# Designing a minibinder against a bacterial SRPBCC family protein

Our target is a bacterial SRPBCC family protein: MKTKVVYVKSTFPSDIDSVFKLLTDVKTLQYIASPYALFKLIGDDKELVWSEGRTFSFLFKMFSFIPYGTHTIKVINFNKDEIYTNESNTHVPIWNHRIKLIDNGNGTTDYSDEVEIGAGWKTFIVWLWANCFYKHRQRKWLKLIKIRKVVK

We start from this binder: EDESEELELFFKILYPRTKNPKALEKFRELVKNAENLSEDELVDKMMDIFDLVMANAADADDDDDDDDDD

The predicted pose of the binder on its target:
Amino acid sequence: MKTKVVYVKSTFPSDIDSVFKLLTDVKTLQYIASPYALFKLIGDDKELVWSEGRTFSFLFKMFSFIPYGTHTIKVINFNKDEIYTNESNTHVPIWNHRIKLIDNGNGTTDYSDEVEIGAGWKTFIVWLWANCFYKHRQRKWLKLIKIRKVVK
Amino acid sequence: EDESEELELFFKILYPRTKNPKALEKFRELVKNAENLSEDELVDKMMDIFDLVMANAADADDDDDDDDDD
Repeated sequence: MKTKVVYVKSTFPSDIDSVFKLLTDVKTLQYIASPYALFKLIGDDKELVWSEGRTFSFLFKMFSFIPYGTHTIKVINFNKDEIYTNESNTHVPIWNHRIKLIDNGNGTTDYSDEVEIGAGWKTFIVWLWANCFYKHRQRKWLKLIKIRKVVK
Repeated sequence: EDESEELELFFKILYPRTKNPKALEKFRELVKNAENLSEDELVDKMMDIFDLVMANAADADDDDDDDDDD
């Protein structure tokens, strides 16, 4: 299946440990995804912890109002240097997402999303939406980090 | 073209929720010109449209001033 790649990066004004800690929190996903996407966890796991080897399923809505079925996330790597997941849904069989974190040694962290997308004849439009989505996510990350600086 | 039809279909899903005439006009113009744009240009224009669609969902709250003392 032919794929297209989304790549977006930012430098966050926060240390790598703080960024990684936010990544483990489920509330972070919904904050940075809103309003481009709504994810509702399927199941009874109230204390969602991302961990290697686990598979998570979400009811997914595009723009919080377009039902898009079940989105499945299989966690392959989850550590401070890299988060890698194999994701899919009925409409997008290939959604391989890699987050990279690089400690700049000066209180900032380079954060990147790299996403391999395969959706058959829909690959172009999904790729286009995903480009916008991950740029939005990184803008929301910057807002989240500014808010959290008050707490820390 | 298939890309233009996909864009129009996606747009029909968005319209009932947004009702933003600027977003609608920009989207139709984008569809007309899509084959003449580079991928970066297309993404940038689509991002502008989505920002308009989502403008009401953005919380531009009153808290901007609470920790600007830095």

Nothing here has been tested at the bench, so every structure and every change in binding is a computed prediction.

## Helix 3 and the end of helix 1

Our calculations indicate that the first design, with the binder swaps I13E, F50Y and D51Q, disfavors complex formation. In the starting binder, I13 grazes the target's I66. On helix 3, F50 nestles among target residues Y36, F63, W129 and C132, while D51 forms a salt bridge with the target's R139. The variant has no reliable placement, so we can't tell which swap matters.

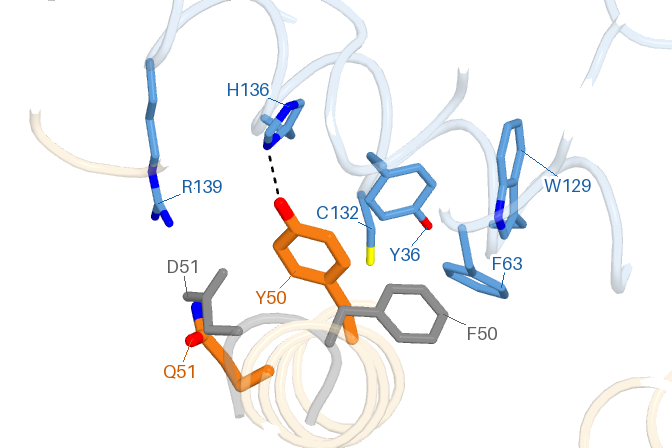
F50Y and D51Q near the target's Y36, F63, W129 and R139, with old side chains gray, new ones orange and target residues blue. Here and below, any dashes link polar atoms that lie close in one sampled model; the description keeps to bonds found in a majority of the models.

Next we examine R17Q, F50E and D67K. Predicted binding is diminished, again without a trustworthy pose. The binder's R17 had rested on the target's F65, and its D67 had no lasting contact. Burying a charge in the aromatic pocket around position 50 is plausibly costly.

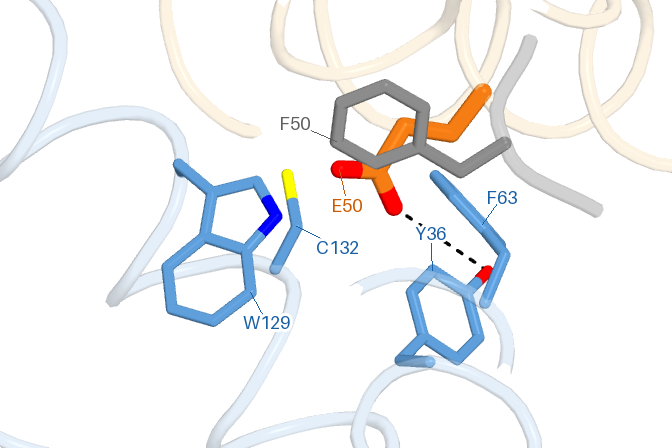
F50E beside target residues Y36, F63, W129 and C132.

The E3Q, R17K, D51G variant is also predicted to bind less avidly than the starting design. The binder's E3 had touched the target's F124, but we have no dependable new contacts to compare. Glycine can't pair with the target's R139 and tends to loosen helices, which may contribute.

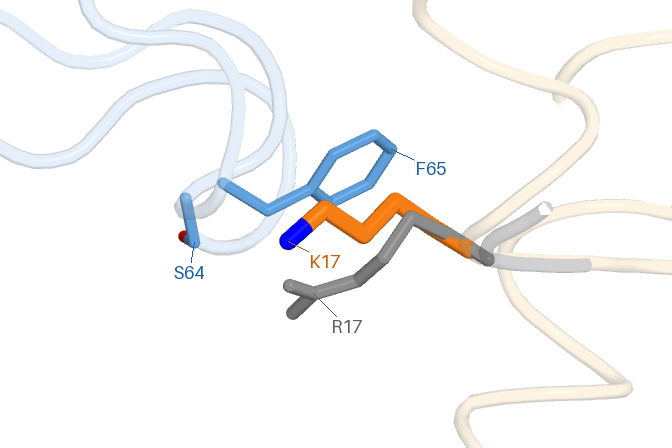
R17K, laid onto the earlier design's pose, near the target's S64 and F65.

## Along helix 1

Now take L9W with R17K. The calculations indicate that this pair favors complex formation. The binder's L9 had no steady partner, whereas the broad tryptophan ring reaches the target's W121, K122 and I125. K17 keeps the target's F65 and adds I66. The binder's E6 also gains hydrogen bonds to the target backbone at F124 and I125. The added surface probably helps, though neither swap is tested alone. We carry both forward.

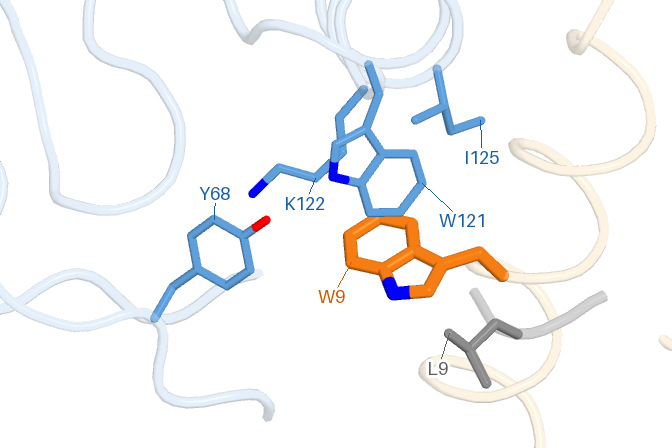
L9W with the target's Y68, W121, K122 and I125.

## Across both helices

Here we examine E6L, M47Q and M54A. Predicted binding is essentially unaffected. Leucine at binder position 6 can't make those backbone hydrogen bonds. On helix 3, however, Q47 gains hydrogen bonds to the target's Y36 and the backbone of C132, and A54 still touches the target's P35, Y36 and F63, as methionine did. Gains and losses may cancel, and we keep none of these swaps.

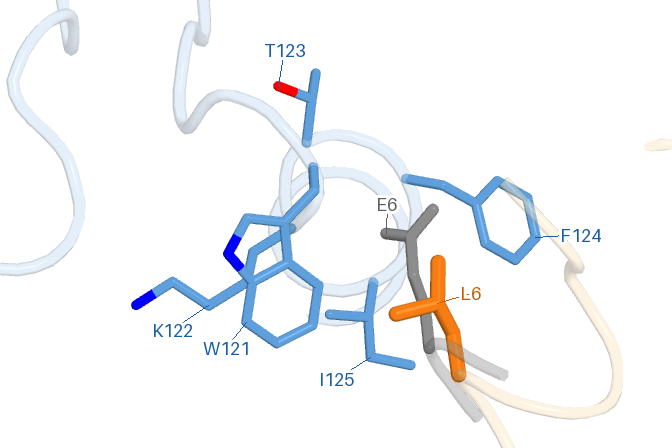
E6L beside the target stretch from W121 to I125.

The L7Y, I13F, M54L variant is expected to bind about as well as the best design so far. The binder's Y7 adds the target's I125, F13 spreads onto the target's M62 and Y68, and L54 keeps methionine's partners. Meanwhile the binder's D51 loses its salt bridge. Extra packing brings no net gain, so we stay where we are.

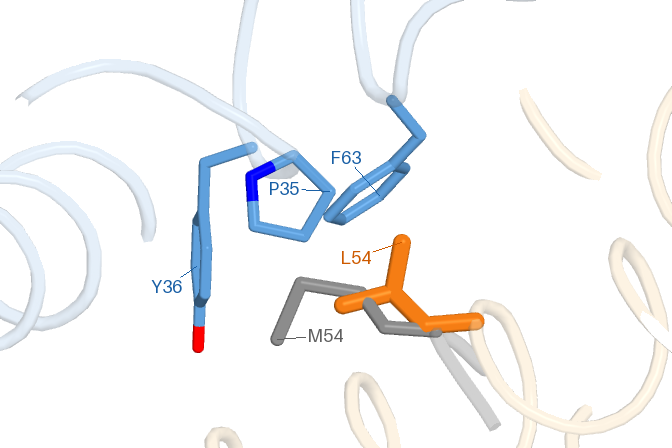
M54L against the target's P35, Y36 and F63.

Our calculations find S38T with A58D neutral toward complex formation. Both lie in binder loops and have no steady contact with the target before or after, which probably explains it. We leave them behind.

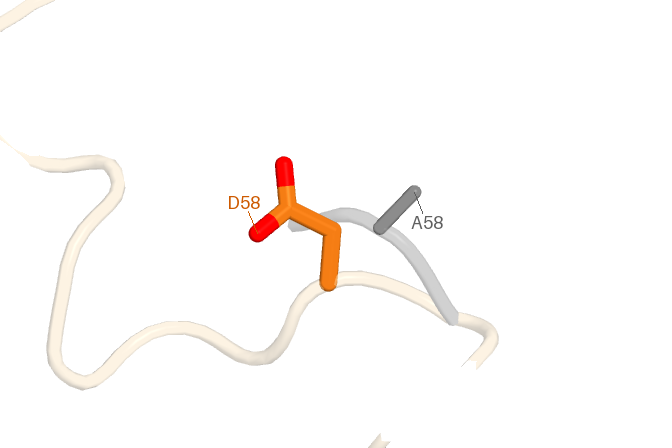
A58D, with no target residue near enough to be drawn.

Consider L7A and E39I. Modelled binding is diminished. Shortening the binder's L7 loses its contact with the target's F124. On helix 3, E39 had paired with the target's K4 and lain against W127, while isoleucine only brushes W127 and N131. Either loss could contribute.

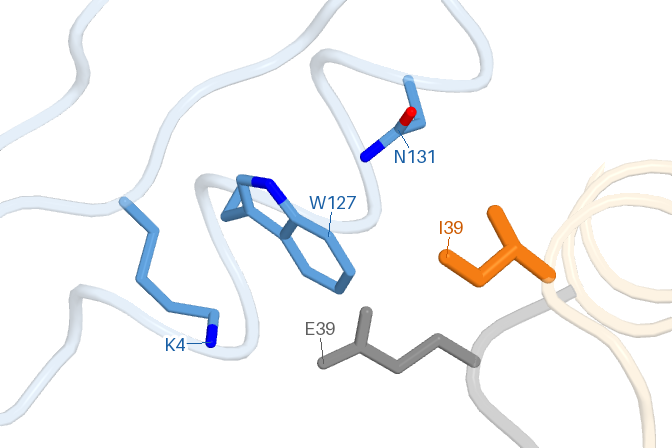
E39I near the target's K4, W127 and N131.

The E6L, F10L, F50Y variant is predicted to bind less avidly than the best design so far. The binder shifts. Its L6 has no lasting contact, and L10 keeps the target's I125 but loses M62. Y50 hydrogen-bonds to the target's H136 while leaving F63, W129 and C132. Perhaps the hydroxyl suits this pocket poorly, though helix 1 loses contacts too.

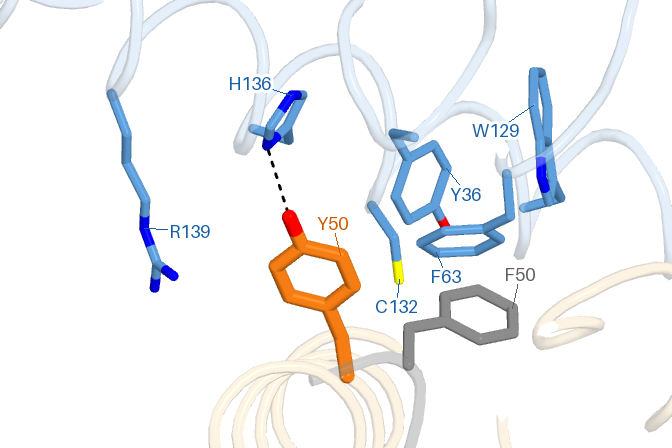
F50Y with target residues Y36, F63, W129, C132 and H136.

For E6I, E39K and D61G, the calculations indicate little effect on complex formation, and we don't keep them. The binder's I6 touches the target's F124 and I125 without hydrogen bonding, and G61 gives up only a glancing loop contact. K39 loses the salt bridge to the target's K4 but stays on W127. So that bridge seems dispensable, and packing at position 39 may count for more.

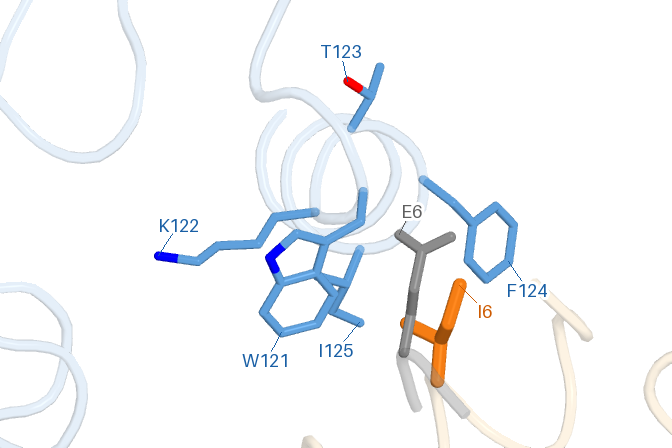
E6I alongside the target's W121, K122, F124 and I125.

## The pocket around the target's Y36 and F63

We turn to L14G, F50L and M54R. Predicted binding is weakened. Glycine on the binder's helix 1 gives up leucine's contact with the target's F63. R54 also loses F63 and puts a charge beside the target's P35 and Y36. L50 keeps phenylalanine's partners except the target's W129. Uncovering F63 from two sides is a plausible cause.

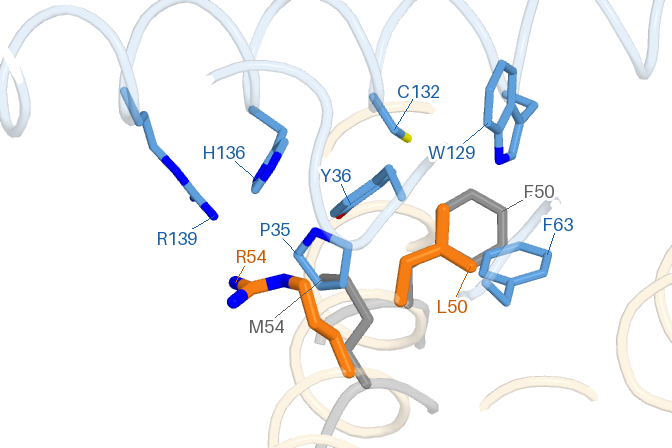
F50L and M54R near the target's P35, Y36, F63 and W129.

The F10Y, F50N variant is expected to bind less avidly than the best design so far. The binder's Y10 trades the target's M62 for W129. N50 hydrogen-bonds to the target's Y36 but no longer reaches W129 or C132, and the binder's D51 loses its salt bridge. A small polar side chain probably fills this greasy pocket poorly.

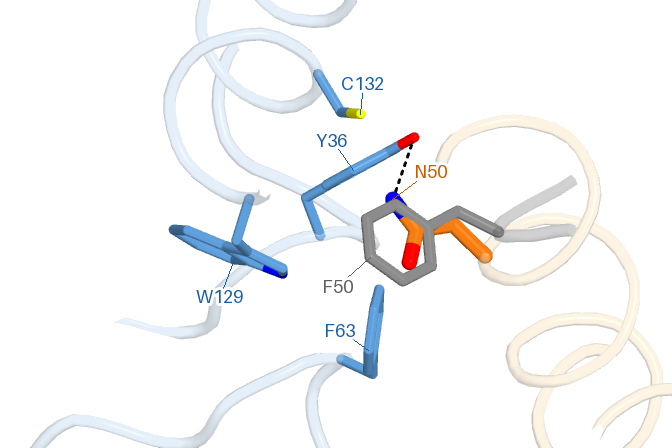
F50N amid the target's Y36, F63, W129 and C132.

Now combine M47Q, F50L and M54A. Our calculations indicate that they favor complex formation. The binder's M47 simply rested on the target's C132, whereas Q47 adds hydrogen bonds to that residue's backbone and to the target's Y36. The binder's D51 now hydrogen-bonds to Y36 as well. L50 keeps all of phenylalanine's partners, and A54 touches the target's Y36 and F63.

We have seen each of these swaps in a design that didn't improve, so their company appears to matter. This time the binder's E6 and L14 are intact, and position 54 is uncharged. This becomes the best design so far.

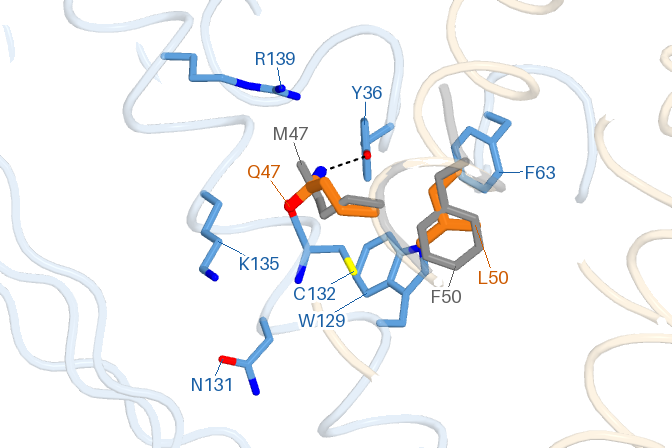
F50L and M47Q with the target's Y36, F63, W129 and C132.

## The edges of the interface

Here we examine L14V, V53I and A57I. Modelled binding is about unchanged. On helix 3, I53 touches the target's F63 as valine did, and I57 adds the target's P35. But the binder's V14 and A54 both lose F63. The changes may offset each other, and we set them aside.

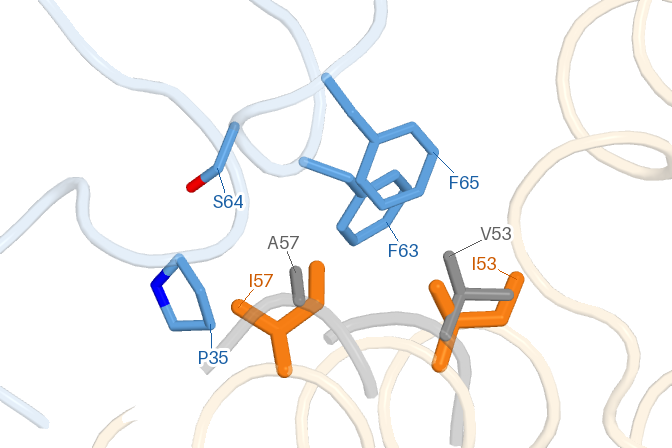
A57I and V53I beside the target's P35, F63 and F65.

The E1Q, L42I, V53I variant is predicted to bind more avidly than the best design so far. The binder's first residue has no steady contact either way. On helix 3, I42 keeps the target's F124 and adds L128, while I53 now spans the target's F63 and F65. Broader hydrophobic coverage may outweigh lost contacts from the binder's L14 and V43, though no swap can take sole credit. All three go forward.

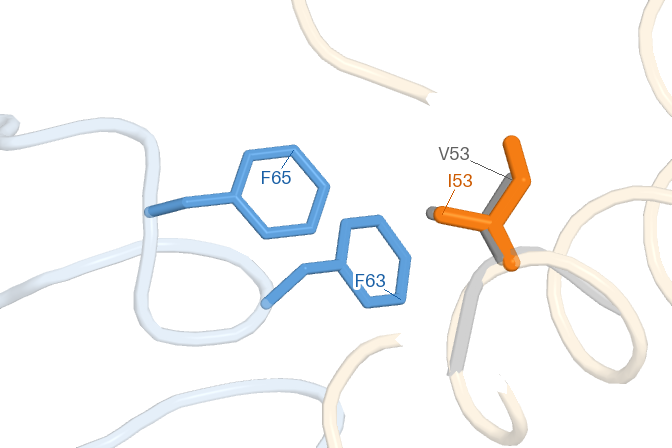
V53I next to the target's F63 and F65.

With W9Y and D51P, the calculations indicate that complex formation is strongly disfavored. The binder's smaller Y9 keeps the target's W121 and I125 but loses K122, and the binder's E6 loses part of its hold nearby. P51 gives up both the hydrogen bond to the target's Y36 and the salt bridge to R139. Proline also lacks the backbone NH a helix needs, so it may distort helix 3.

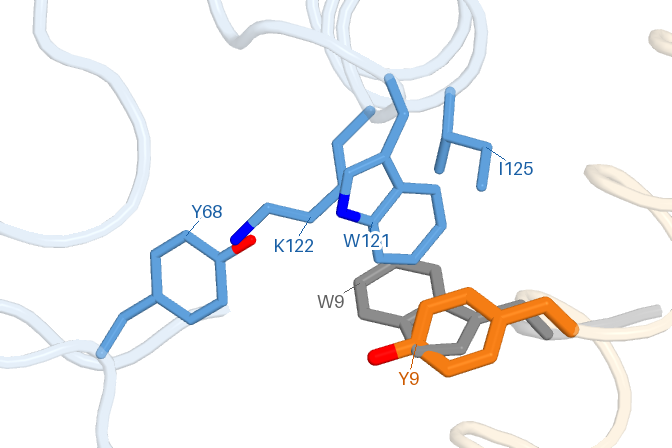
W9Y near the target's Y68, W121, K122 and I125.

## What this target wants

The best design overall carries E1Q, L9W, R17K, L42I, M47Q, F50L, V53I and M54A. It is predicted to bind far better than the starting design, with a confidently modelled interface.

Its sequence is: QDESEELEWFFKILYPKTKNPKALEKFRELVKNAENLSEDEIVDKMQDILDLIAANAADADDDDDDDDDD

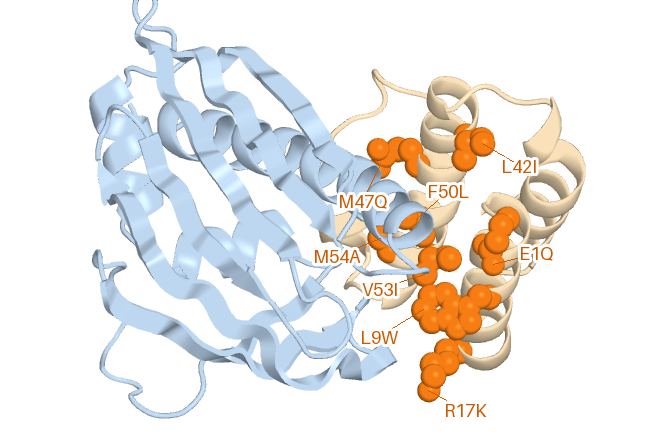
The final complex, with the target pale blue, the binder pale orange and side chains that differ from the start as orange spheres.

The predictions favor two helices covering a largely hydrophobic target surface. On the binder's helix 1, that means a large aromatic, W9, against the target's W121, K122 and I125, with F10 packed nearby and K17 lying along the target's F65 and I66. The binder's E6 supplies hydrogen bonds to the target backbone, although some designs do as well without them.

On helix 3, the predictions favor nonpolar side chains at binder positions 42, 43 and 46 around the target's L128, and leucine or phenylalanine at 50 in the aromatic pocket. The binder's I53 and small A54 cover the target's F63. At the pocket's rim, the binder's Q47 and D51 offer polar partners to the target's Y36, and D51 also pairs with R139.

As for what to avoid, every design with tyrosine, glutamate or asparagine at binder position 50, or with D51 replaced, is predicted to bind more weakly. So are those replacing F10 or carrying G14 and R54. These swaps all came in combinations, so the warnings are inferences, with the design containing proline in helix 3 faring especially poorly.